# Mutating an antibody against V-type ATP synthase subunit E

A lone arginine stood out on this patch of bacterial V-type ATP synthase subunit E, a positive charge among acidic and small hydrophobic residues in loops and short helices. The binder was an antibody Fv, mutated by a script. Every structure and effect on binding here was a computational prediction, and nothing was measured.

Target sequence: MTNTQETVLIDSIKKQAHDEAQKVLDSAQRFVEERKKSTDDQIIRLKKENEEKEKQQVNAIAQDAARKIASLERKQLLIRKEKMVQHVIERVQEKFAALLAQPEFKEILLDWTVEAALGLEESDPSLNVSASCAHLVDDAFLDKAAHLYKKLTGEDITFTRAPEVMPKGCGIILEAKNGRTAYNNLLENRLHRYDDTIQAIVLEDIFNE

Starting antibody: VH: EVQLVQSGAEVKKPGASVKVSCKASGYNIAYAAMYWVRQAPGQGLEWIGEILSAADYTNFNEKFKSRATLTVDTSTSTAYLELSSLRSEDTAVYYCARGYYWDYWGQGTLVTVSS VL: DIQMTQSPSSLSASVGDRVTITCKASQNIYRGVAWFQQKPGKAPKGLIYSASTLLSGVPSRFSGSGSGTDFTLTISSLQPEDFATYYCQQTYTTPYTFGQGTKVEIK

Predicted structure:
């Protein structure tokens, strides 16, 4: 689902980045005659040497400027990519939160709850649910999560849902009863775990098309 | 500490409406569900509906859906049940209770419907 | 609607007795059962949720068990303050429905 929308956004990002390219530039003899000839030859040689030094200095300056411009363009491209990825993340969060609040996405939320339980490794965790998803986390949900956990691990687990919902976010957070450990499976935290993958998709779509 | 304090007893005639209040303290009323239940004299308990203000979510027992309205005023930390087109069989003690676990209940509000 | 049927409808017991109240659901509700205590003239008080989990402040003499359709509330050693009517409730799906109640009288 999000791959198609990310591809369209990524294509837009790639086009914008390509419009930025362009950079530096825009710089980058008888005894008496023999002494006279020797002096003239020495002057010619010095002038030629100075011209070559000047060319080398100009070329060095031009090459340094080109490297600096390329570095700035690369930095600007990275800044644009970061902003683009952040906007994609925000759009995904909004769409996914709305979808996860719908009854048909109860199984996704169940998977997130079991994943959190596997990671937390507590037998009696507290479950905190976002307001948007609270109506999906009833006793049937908790019982199904406990059964699935037992099927996967052989261990019993008892979920205790917190009576107050989290006003923001989408998903769940499991906490140990001692309050010292937690497993955060809110959508925002999950997107952080996939941040590298999202950046890779954005990069491939920008530079491979 | 969590407390739910309800409005006082009401006497109504058939066809009227009643609005029962439930003031919550000790927690943010918007972030926990509020359940409404009633109990006719000498009878068992009957679930009317629920509201979760933070989610803009309500759900009703079909028996009451056409006549019941649930609201929350977060500025006063008060939940309301309004029941219209009252009948004599609506005579009951009405309770609010905090969801999800039904862990705190209001003291009850007796609504008497008689001609 | 899911029906919850309690038994017995009343019982008499002595202080110190073990009391067992049963509740049967009309369909599989997994562990979606809560138990309540109600004393005359008072609001119900929650005891147990999810079939077996004690609510905060509930004495350890109360316990719950069961899954599927058959559930029990047990008071391991009845105390004078346990005189009350007890209700089960299914919490599995709306409308949430209550059993008819079990009145516990102390001899």
């Amino acid at each position: 689902m999000t791959n198609t929308q990310e591809t369209v956004l990524i294509d837009s990002i790639k086009k914008q980045a390509h419009d930025e390219a362009q950079k530096v530039l825009d710089s980058a003899q008888r005894f008496v005659e023999e002494r006279k000839k020797s002096t003239d030859d020495q002057i010619i040689r010095l002038k030629k040497e100075n011209e070559e030094k000047e060319k080398q200095q100009v070329n060095a300056i031009a090459q340094d400027a080109a490297r600096k411009i390329a570095s700035l363009e690369r930095k600007q491209l990275l800044i644009r990519k970061e902003k683009m990825v952040q906007h994609v993340i925000e759009r995904v969060q909004e769409k996914f939160a709305a979808l996860l609040a719908q009854p048909e996405f109860k199984e996704i939320l169940l998977d997130w709850t079991v994943e959190a339980a596997l990671g937390l490794e507590e037998s009696d965790p507290s479950l905190n649910v976002s307001a948007s998803c609270a109506h999906l986390v009833d006793d049937a949900f908790l019982d199904k999560a406990a059964h699935l956990y037992k099927k996967l691990t052989g261990e019993d687990i008892t979920f205790t849902r917190a009576p107050e919902v989290m006003p923001k976010g989408c998903g769940i957070i499991l906490e140990a009863k001692n309050g010292r450990t937690a497993y955060n499976n809110l959508l925002e935290n999950r997107l952080h775990r996939y941040d590298d993958t999202i950046q890779a998709i954005v990069l491939e779509d920008i530079f491979n098309e | 500490e969590v407390q739910l304090v309800q409005s006082g007893a009401e006497v109504k005639k058939p066809g009227a409406s009643v609005k029962v209040s439930c003031k919550a303290s000790g927690y943010n009323i918007a972030y926990a569900a509020m359940y409404w239940v009633r109990q006719a004299p000498g009878q068992g308990l009957e679930w009317i509906g629920e509201i979760l203000s933070a989610a803009d979510y309500t759900n009703f027992n079909e028996k009451f859906k056409s006549r019941a309205t649930l609201t929350v005023d977060t500025s006063t930390s008060t939940a309301y049940l309004e029941l219209s087109s009252l009948r004599s069989e609506d005579t009951a003690v009405y309770y609010c209770a905090r969801g999800y676990y039904w862990d705190y209940w209001g003291q009850g509000t007796l609504v008497t419907v008689s001609s | 609607d899911i029906q919850m049927t309690q038994s017995p409808s009343s019982l008499s017991a002595s202080v110190g007795d073990r009391v067992t109240i049963t509740c049967k659901a009309s369909q599989n509700i997994y562990r979606g059962v809560a138990w309540f205590q109600q004393k005359p003239g008072k609001a119900p008080k929650g005891l147990i949720y999810s079939a077996s989990t004690l609510l905060s402040g509930v004495p350890s003499r109360f316990s719950g068990s069961g899954s599927g359709t058959d559930f029990t509330l047990t008071i391991s050693s009845l105390q004078p303050e346990d005189f009350a009517t007890y209700y089960c409730q299914q919490t599995y799906t709306t409308p949430y429905t209550f059993g008819q109640g079990t009145k516990v009288e102390i001899k």

H: and L: mark the antibody's heavy and light chains, numbered sequentially along each, and unprefixed residues belong to the target. Each step mutated the parent sequence, meaning the best design up to that point. The starting antibody could not be placed reliably on the target.

## Step 1: H:Tyr31Arg, H:Tyr100Arg, L:Tyr92Phe

Predicted affinity declined with these mutations. Two tyrosines in CDR-H1 and CDR-H3 became positively charged, and one in CDR-L3 lost its hydroxyl. Neither version had a dependable binding mode, so contacts could not explain the decline.

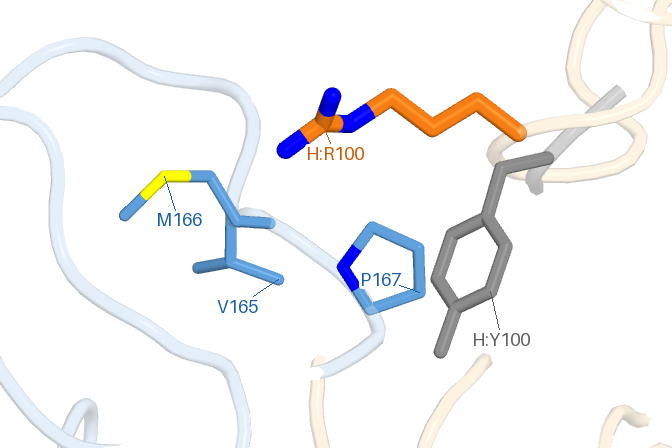
H:Tyr100Arg near Val165, Met166 and Pro167, with the parent overlaid on the variant's pose, the old side chain gray, the new one orange and target residues blue. Throughout, dashed lines are the polar contacts of just the one model drawn; the text counts only contacts that most of the models share.

## Step 2: H:Ala55Phe, L:Ser50Trp

In the model, this pair appeared to compromise binding. Large aromatics replaced small residues in CDR-H2 and CDR-L2, but the antibody's placement stayed uncertain and offered no explanation. The starting sequence remained the parent.

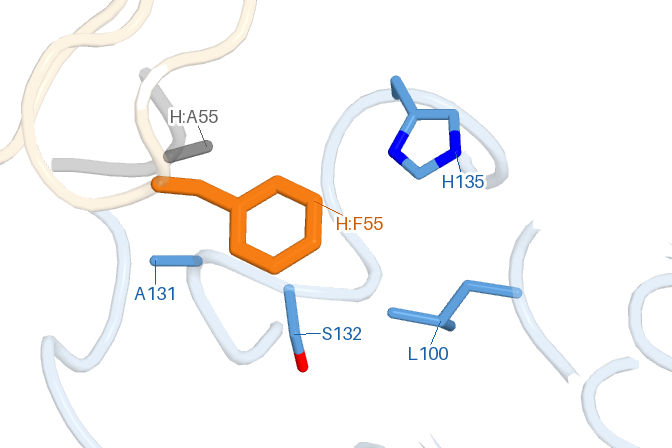
H:Ala55Phe with Leu100, Ala131, Ser132 and His135.

## Step 3: H:Tyr31Asp, L:Thr53Asn, L:Leu55Tyr

This trio probably bound more tightly, by prediction, and became the parent sequence. A defined binding mode emerged, with H:Asp31 in CDR-H1 forming a backbone-to-backbone hydrogen bond to Val165. Neither CDR-L2 mutation made lasting contact. Since that bond needed no particular side chain, aspartate may simply have let the loop approach, though its contribution was not isolated.

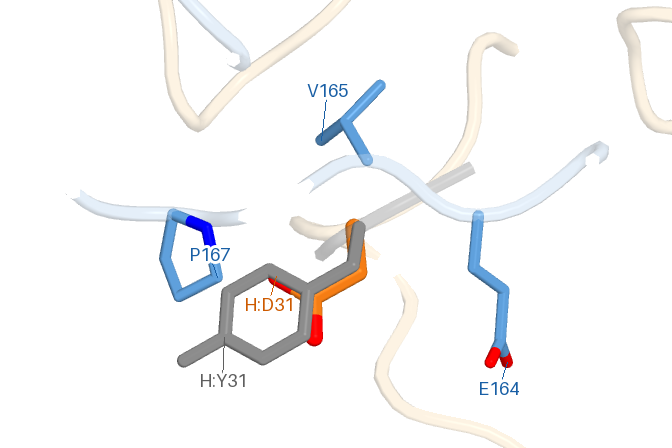
H:Tyr31Asp with Glu164, Val165 and Pro167.

## Step 4: H:Tyr27Leu, H:Leu52Ile, L:Tyr92Lys

Once these were in, expected affinity was much lower. In the parent, H:Tyr27 grazed Glu164, H:Leu52 rested against Val165, and L:Tyr92 lay on Ala140. The variant had no reliable placement. Altered branching and lost rings may have spoiled the fit at these small nonpolar residues.

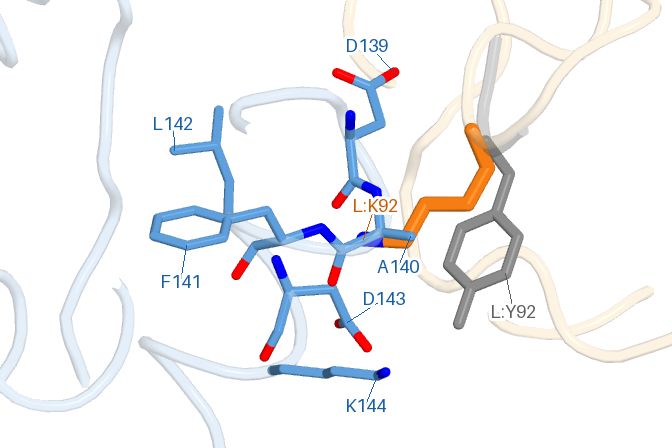
L:Tyr92Lys overlaid on the parent's pose, near Asp139, Ala140 and Asp143.

## Step 5: H:Leu52Pro, H:Gly99Ala, L:Tyr30Glu

These changes left the antibody far less potent in the prediction, with no clear binding mode. H:Leu52 had contacted Val165, H:Gly99 had brushed Pro163, and L:Tyr30 in CDR-L1 had leaned on Asp143. Glutamate could have repelled that aspartate, while proline and alanine could have constrained their loops.

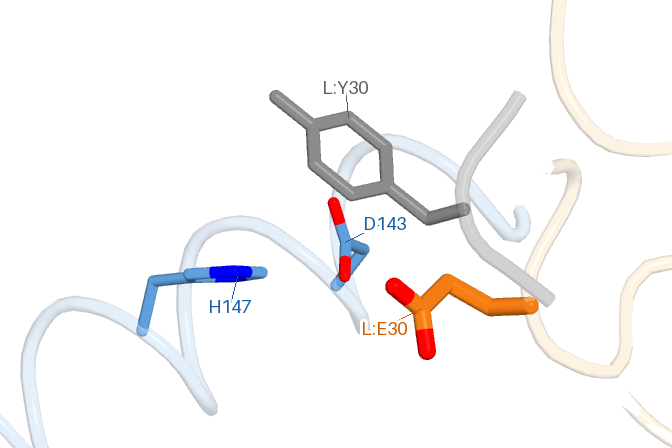
L:Tyr30Glu with Asp143 and His147.

## Step 6: H:Tyr100Ile, L:Thr91Glu

The predicted affinity fell steeply with this pair, and the placement became uncertain. H:Tyr100 had nestled against Asp138 and Arg161 while hydrogen bonding to the side chain and backbone of Asp139. L:Thr91 had also bonded to Asp139. Isoleucine has no hydroxyl and glutamate shares aspartate's charge, so both plausibly deprived Asp139 of partners.

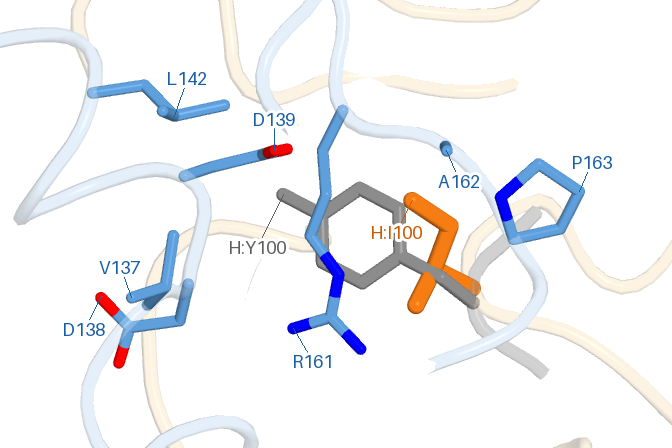
H:Tyr100Ile overlaid on the parent's pose, near Asp138, Asp139 and Arg161.

## Step 7: H:Ala33Glu, H:Asp56Gly, L:Tyr96Arg

According to the model, these mutations boosted binding greatly, and all were carried forward. H:Ala33 had made no steady contact, whereas H:Glu33 formed a salt bridge with Arg161. The other two positions stayed off the target, making charge pairing the likeliest explanation, although it was never tested alone. The gain came despite H:Tyr57 leaving His135 and H:Asp31 sitting near the like-charged Glu164.

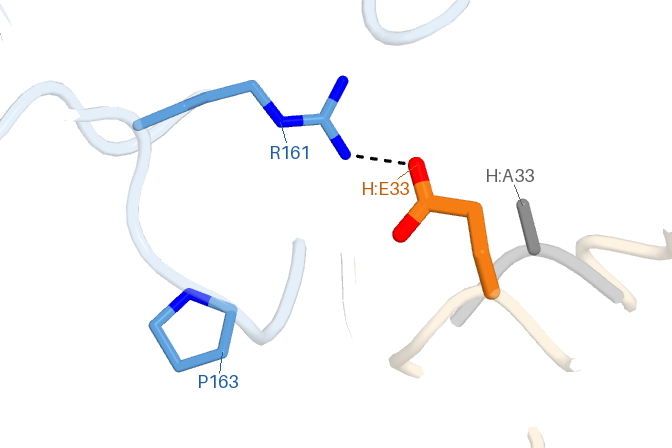
H:Ala33Glu with Arg161 and Pro163.

## Step 8: H:Arg98Gln, L:Tyr30Arg

Modelled binding was probably far looser here than for the new parent sequence. H:Arg98 had lightly touched Pro163 and Glu164, and L:Tyr30 had rested on Asp143. Arginine might seem a natural partner for Asp143, yet no dependable pose remained. With glutamate also faring poorly there, the tyrosine's shape may have mattered more than charge, though both came with other mutations.

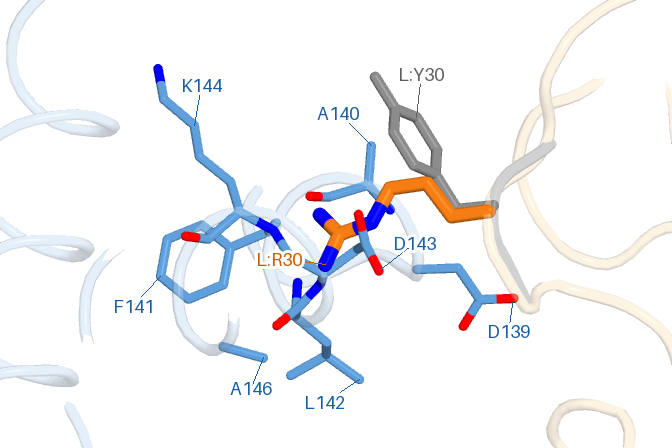
L:Tyr30Arg overlaid on the parent's pose, near Ala140, Asp143 and Lys144.

## Step 9: H:Arg98Val, H:Tyr100His, L:Thr91Tyr

With these in place, computed affinity was much lower and the binding mode was unresolved. H:Arg98 had skimmed Pro163 and Glu164, while H:Tyr100 and L:Thr91 had hydrogen bonded to Asp139. Histidine and tyrosine can both donate hydrogen bonds, but one was shorter and the other much longer than its predecessor, suggesting that reach mattered.

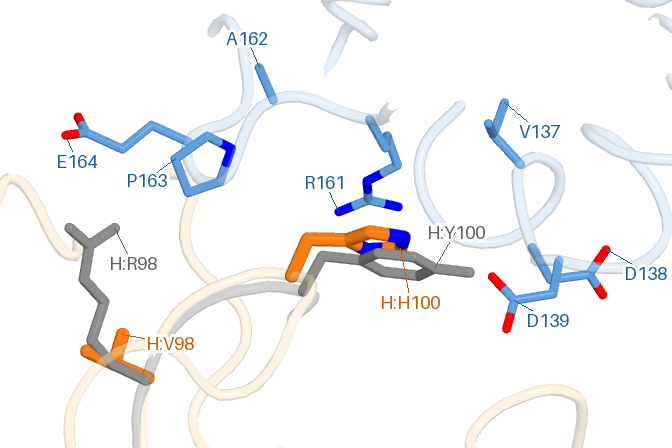
H:Tyr100His and H:Arg98Val overlaid on the parent's pose, near Asp139, Arg161 and Glu164.

## Step 10: H:Ala32Gly, H:Gly99Tyr

This pair was predicted to make the antibody far less potent, and it could no longer be placed with confidence. H:Ala32 lost the methyl group that had sat beside Glu164. H:Gly99, next to Pro163, gained a large ring. As alanine there had also accompanied a steep drop, position 99 may have had little room for a side chain.

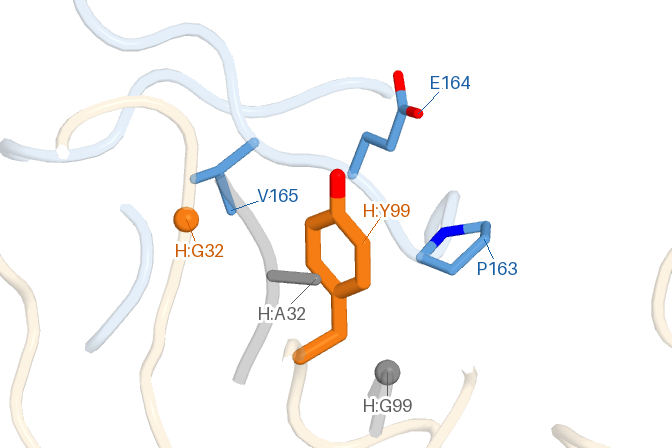
H:Ala32Gly and H:Gly99Tyr with Pro163, Glu164 and Val165.

## Step 11: H:Tyr101Leu, L:Asn53Asp, L:Tyr92Phe

The affinity prediction showed a large decline for this set. H:Tyr101 in CDR-H3 had lain against Thr160 and Arg161, hydrogen bonding to the arginine's backbone, which a leucine side chain cannot do. The antibody took a different pose, with H:Leu101 on Pro103. L:Asp53 met Ala101, whereas the asparagine had grazed Thr160, and L:Phe92 moved from Ala140 to Ala134, His135 and Arg161.

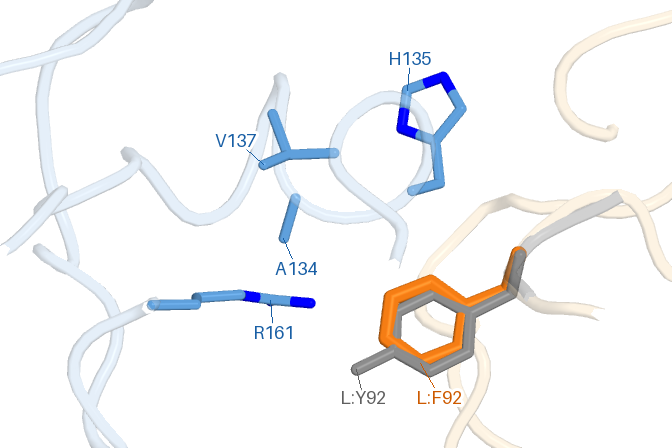
L:Tyr92Phe near Ala134, His135 and Arg161, with the parent overlaid on the variant's pose.

## Step 12: H:Ala32His, H:Ser53Pro

In the calculations, this pair appeared to strengthen binding, and it became the parent sequence. The pose shifted, so H:His32 contacted Val165 where alanine had contacted Glu164. H:Asp31 gave up its bond to Val165 but escaped Glu164 and reached Ala131, while H:Leu52 moved from Val165 to Ala134 and His135. H:Pro53, like the serine, made no steady contact, though it may have stiffened CDR-H2. Less repulsion and new packing plausibly both helped.

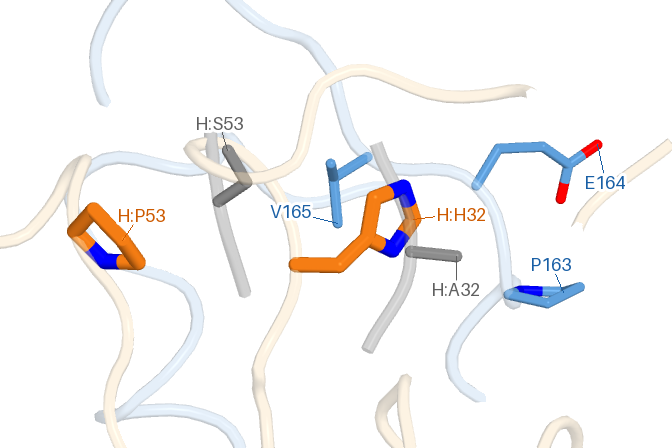
H:Ala32His and H:Ser53Pro with Pro163, Glu164 and Val165.

## Step 13: H:Ala54Tyr, H:Tyr101Ile

This variant probably bound more loosely in the model. H:Ala54 had fitted against Ala131, but in a shifted pose the bulkier tyrosine met Leu148 and bonded through its backbone to Lys151. H:Ile101 touched Pro103, abandoning the tyrosine's hold on Arg161 and Pro163. Contacts with Pro167, Ser132 and Asp138 also vanished, and the new ones apparently did not compensate.

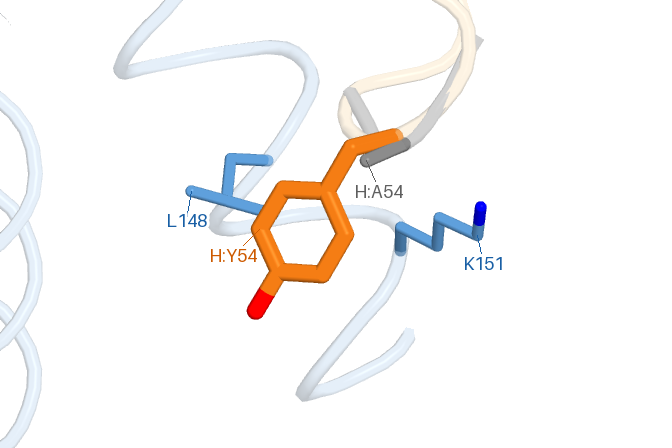
H:Ala54Tyr near Leu148 and Lys151, with the parent overlaid on the variant's pose.

## Step 14: H:Tyr57Trp, H:Tyr100Phe, L:Tyr92His

Once these were introduced, predicted affinity was lower. H:Phe100 still lay against Asp138 and Arg161 and added Leu142, but without a hydroxyl it lost the hydrogen bonds to Asp139, a likely cost. H:Trp57 touched His135, as the parent's tyrosine did. L:His92 preserved the bonds to Ala140 and Asp143 but packed less broadly. H:Asp31 also slipped back beside Glu164, regaining its Val165 bond.

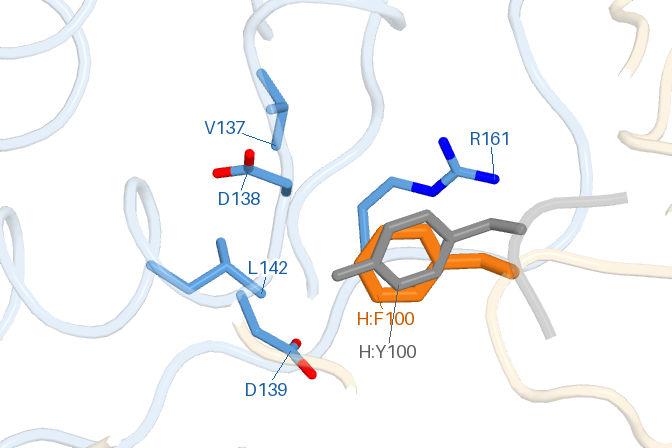
H:Tyr100Phe with Asp138, Asp139, Leu142 and Arg161.

## Step 15: H:Asp31Ile, H:Ala55Leu, L:Thr93His

These mutations may have made the antibody less potent, going by the prediction. The pose changed, and H:Ile31 made no steady contact where aspartate had touched Ala131 and Pro167. H:Leu55 met Lys144 and Leu148, perhaps too large for alanine's place by Ser132 and His135. L:His93 hydrogen bonded to Asp139, whereas threonine had only brushed Asp138, but that was evidently not enough.

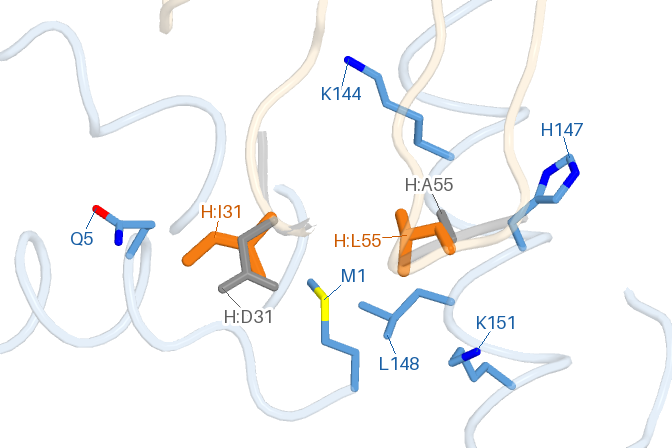
H:Ala55Leu and H:Asp31Ile near Lys144, His147 and Leu148, with the parent overlaid on the variant's pose.

## Step 16: H:Asp31Ala, H:Tyr101Lys, L:Tyr92Met

Computed affinity dropped sharply with this set, and no reliable placement survived. H:Asp31 had touched Ala131 and Pro167. Lysine replaced H:Tyr101, potentially setting a positive charge beside Arg161. L:Tyr92 had stretched across Asp139, Ala140 and Asp143, and methionine had no hydroxyl to reproduce its bond to Asp143.

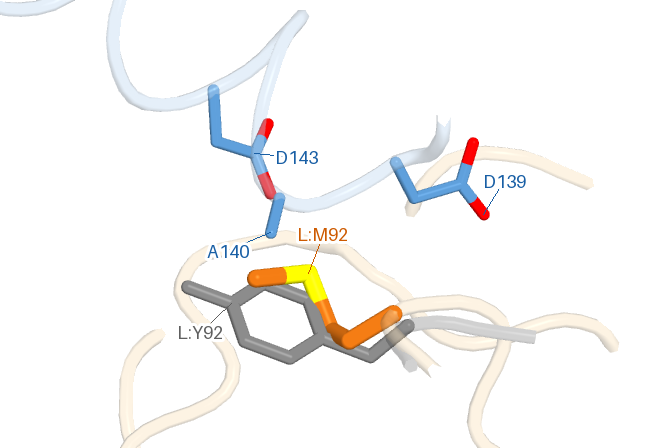
L:Tyr92Met with Asp139, Ala140 and Asp143.

## The resulting design

The step 12 design was the best overall, predicted to bind far better than the start, with a moderately confident interface. It carried the mutations from steps 3, 7 and 12.

Final sequence: VH: EVQLVQSGAEVKKPGASVKVSCKASGYNIADHEMYWVRQAPGQGLEWIGEILPAAGYTNFNEKFKSRATLTVDTSTSTAYLELSSLRSEDTAVYYCARGYYWDYWGQGTLVTVSS VL: DIQMTQSPSSLSASVGDRVTITCKASQNIYRGVAWFQQKPGKAPKGLIYSASNLYSGVPSRFSGSGSGTDFTLTISSLQPEDFATYYCQQTYTTPRTFGQGTKVEIK

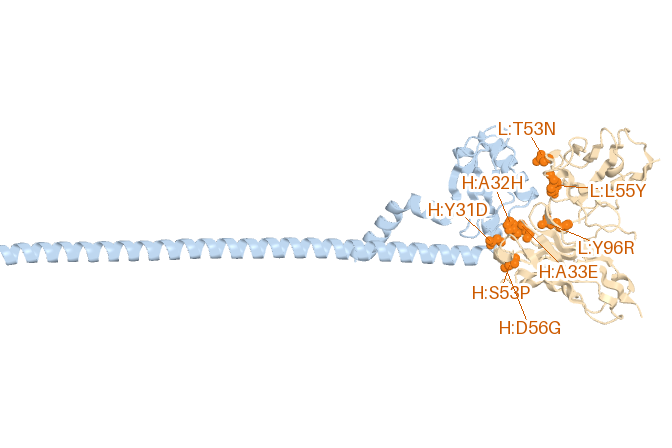
The final complex, with the target pale blue, the antibody pale orange and side chains that differ from the start as orange spheres.

## What this target wants

The predictions favored an interface centered on Arg161 and Asp139. Arg161 took a salt bridge from H:Glu33, with H:Tyr100 and H:Tyr101 alongside and the latter bonding to its backbone. Asp139 took hydrogen bonds from the hydroxyls of H:Tyr100 and L:Thr91. L:Tyr92 and L:Tyr30 extended the aromatic cover to Ala140 and Asp143.

At the edge, the model preferred H:Asp31 away from Glu164, H:His32 against Val165, and H:Leu52 and H:Tyr57 against His135. Small residues seemed to suit H:54, H:55 and H:99.

The predictions argued against adding bulk at those small positions, placing acids beside Asp139 or Asp143, and replacing the central tyrosines, even with similar rings. Because mutations always came in groups, each single-position preference remains an inference.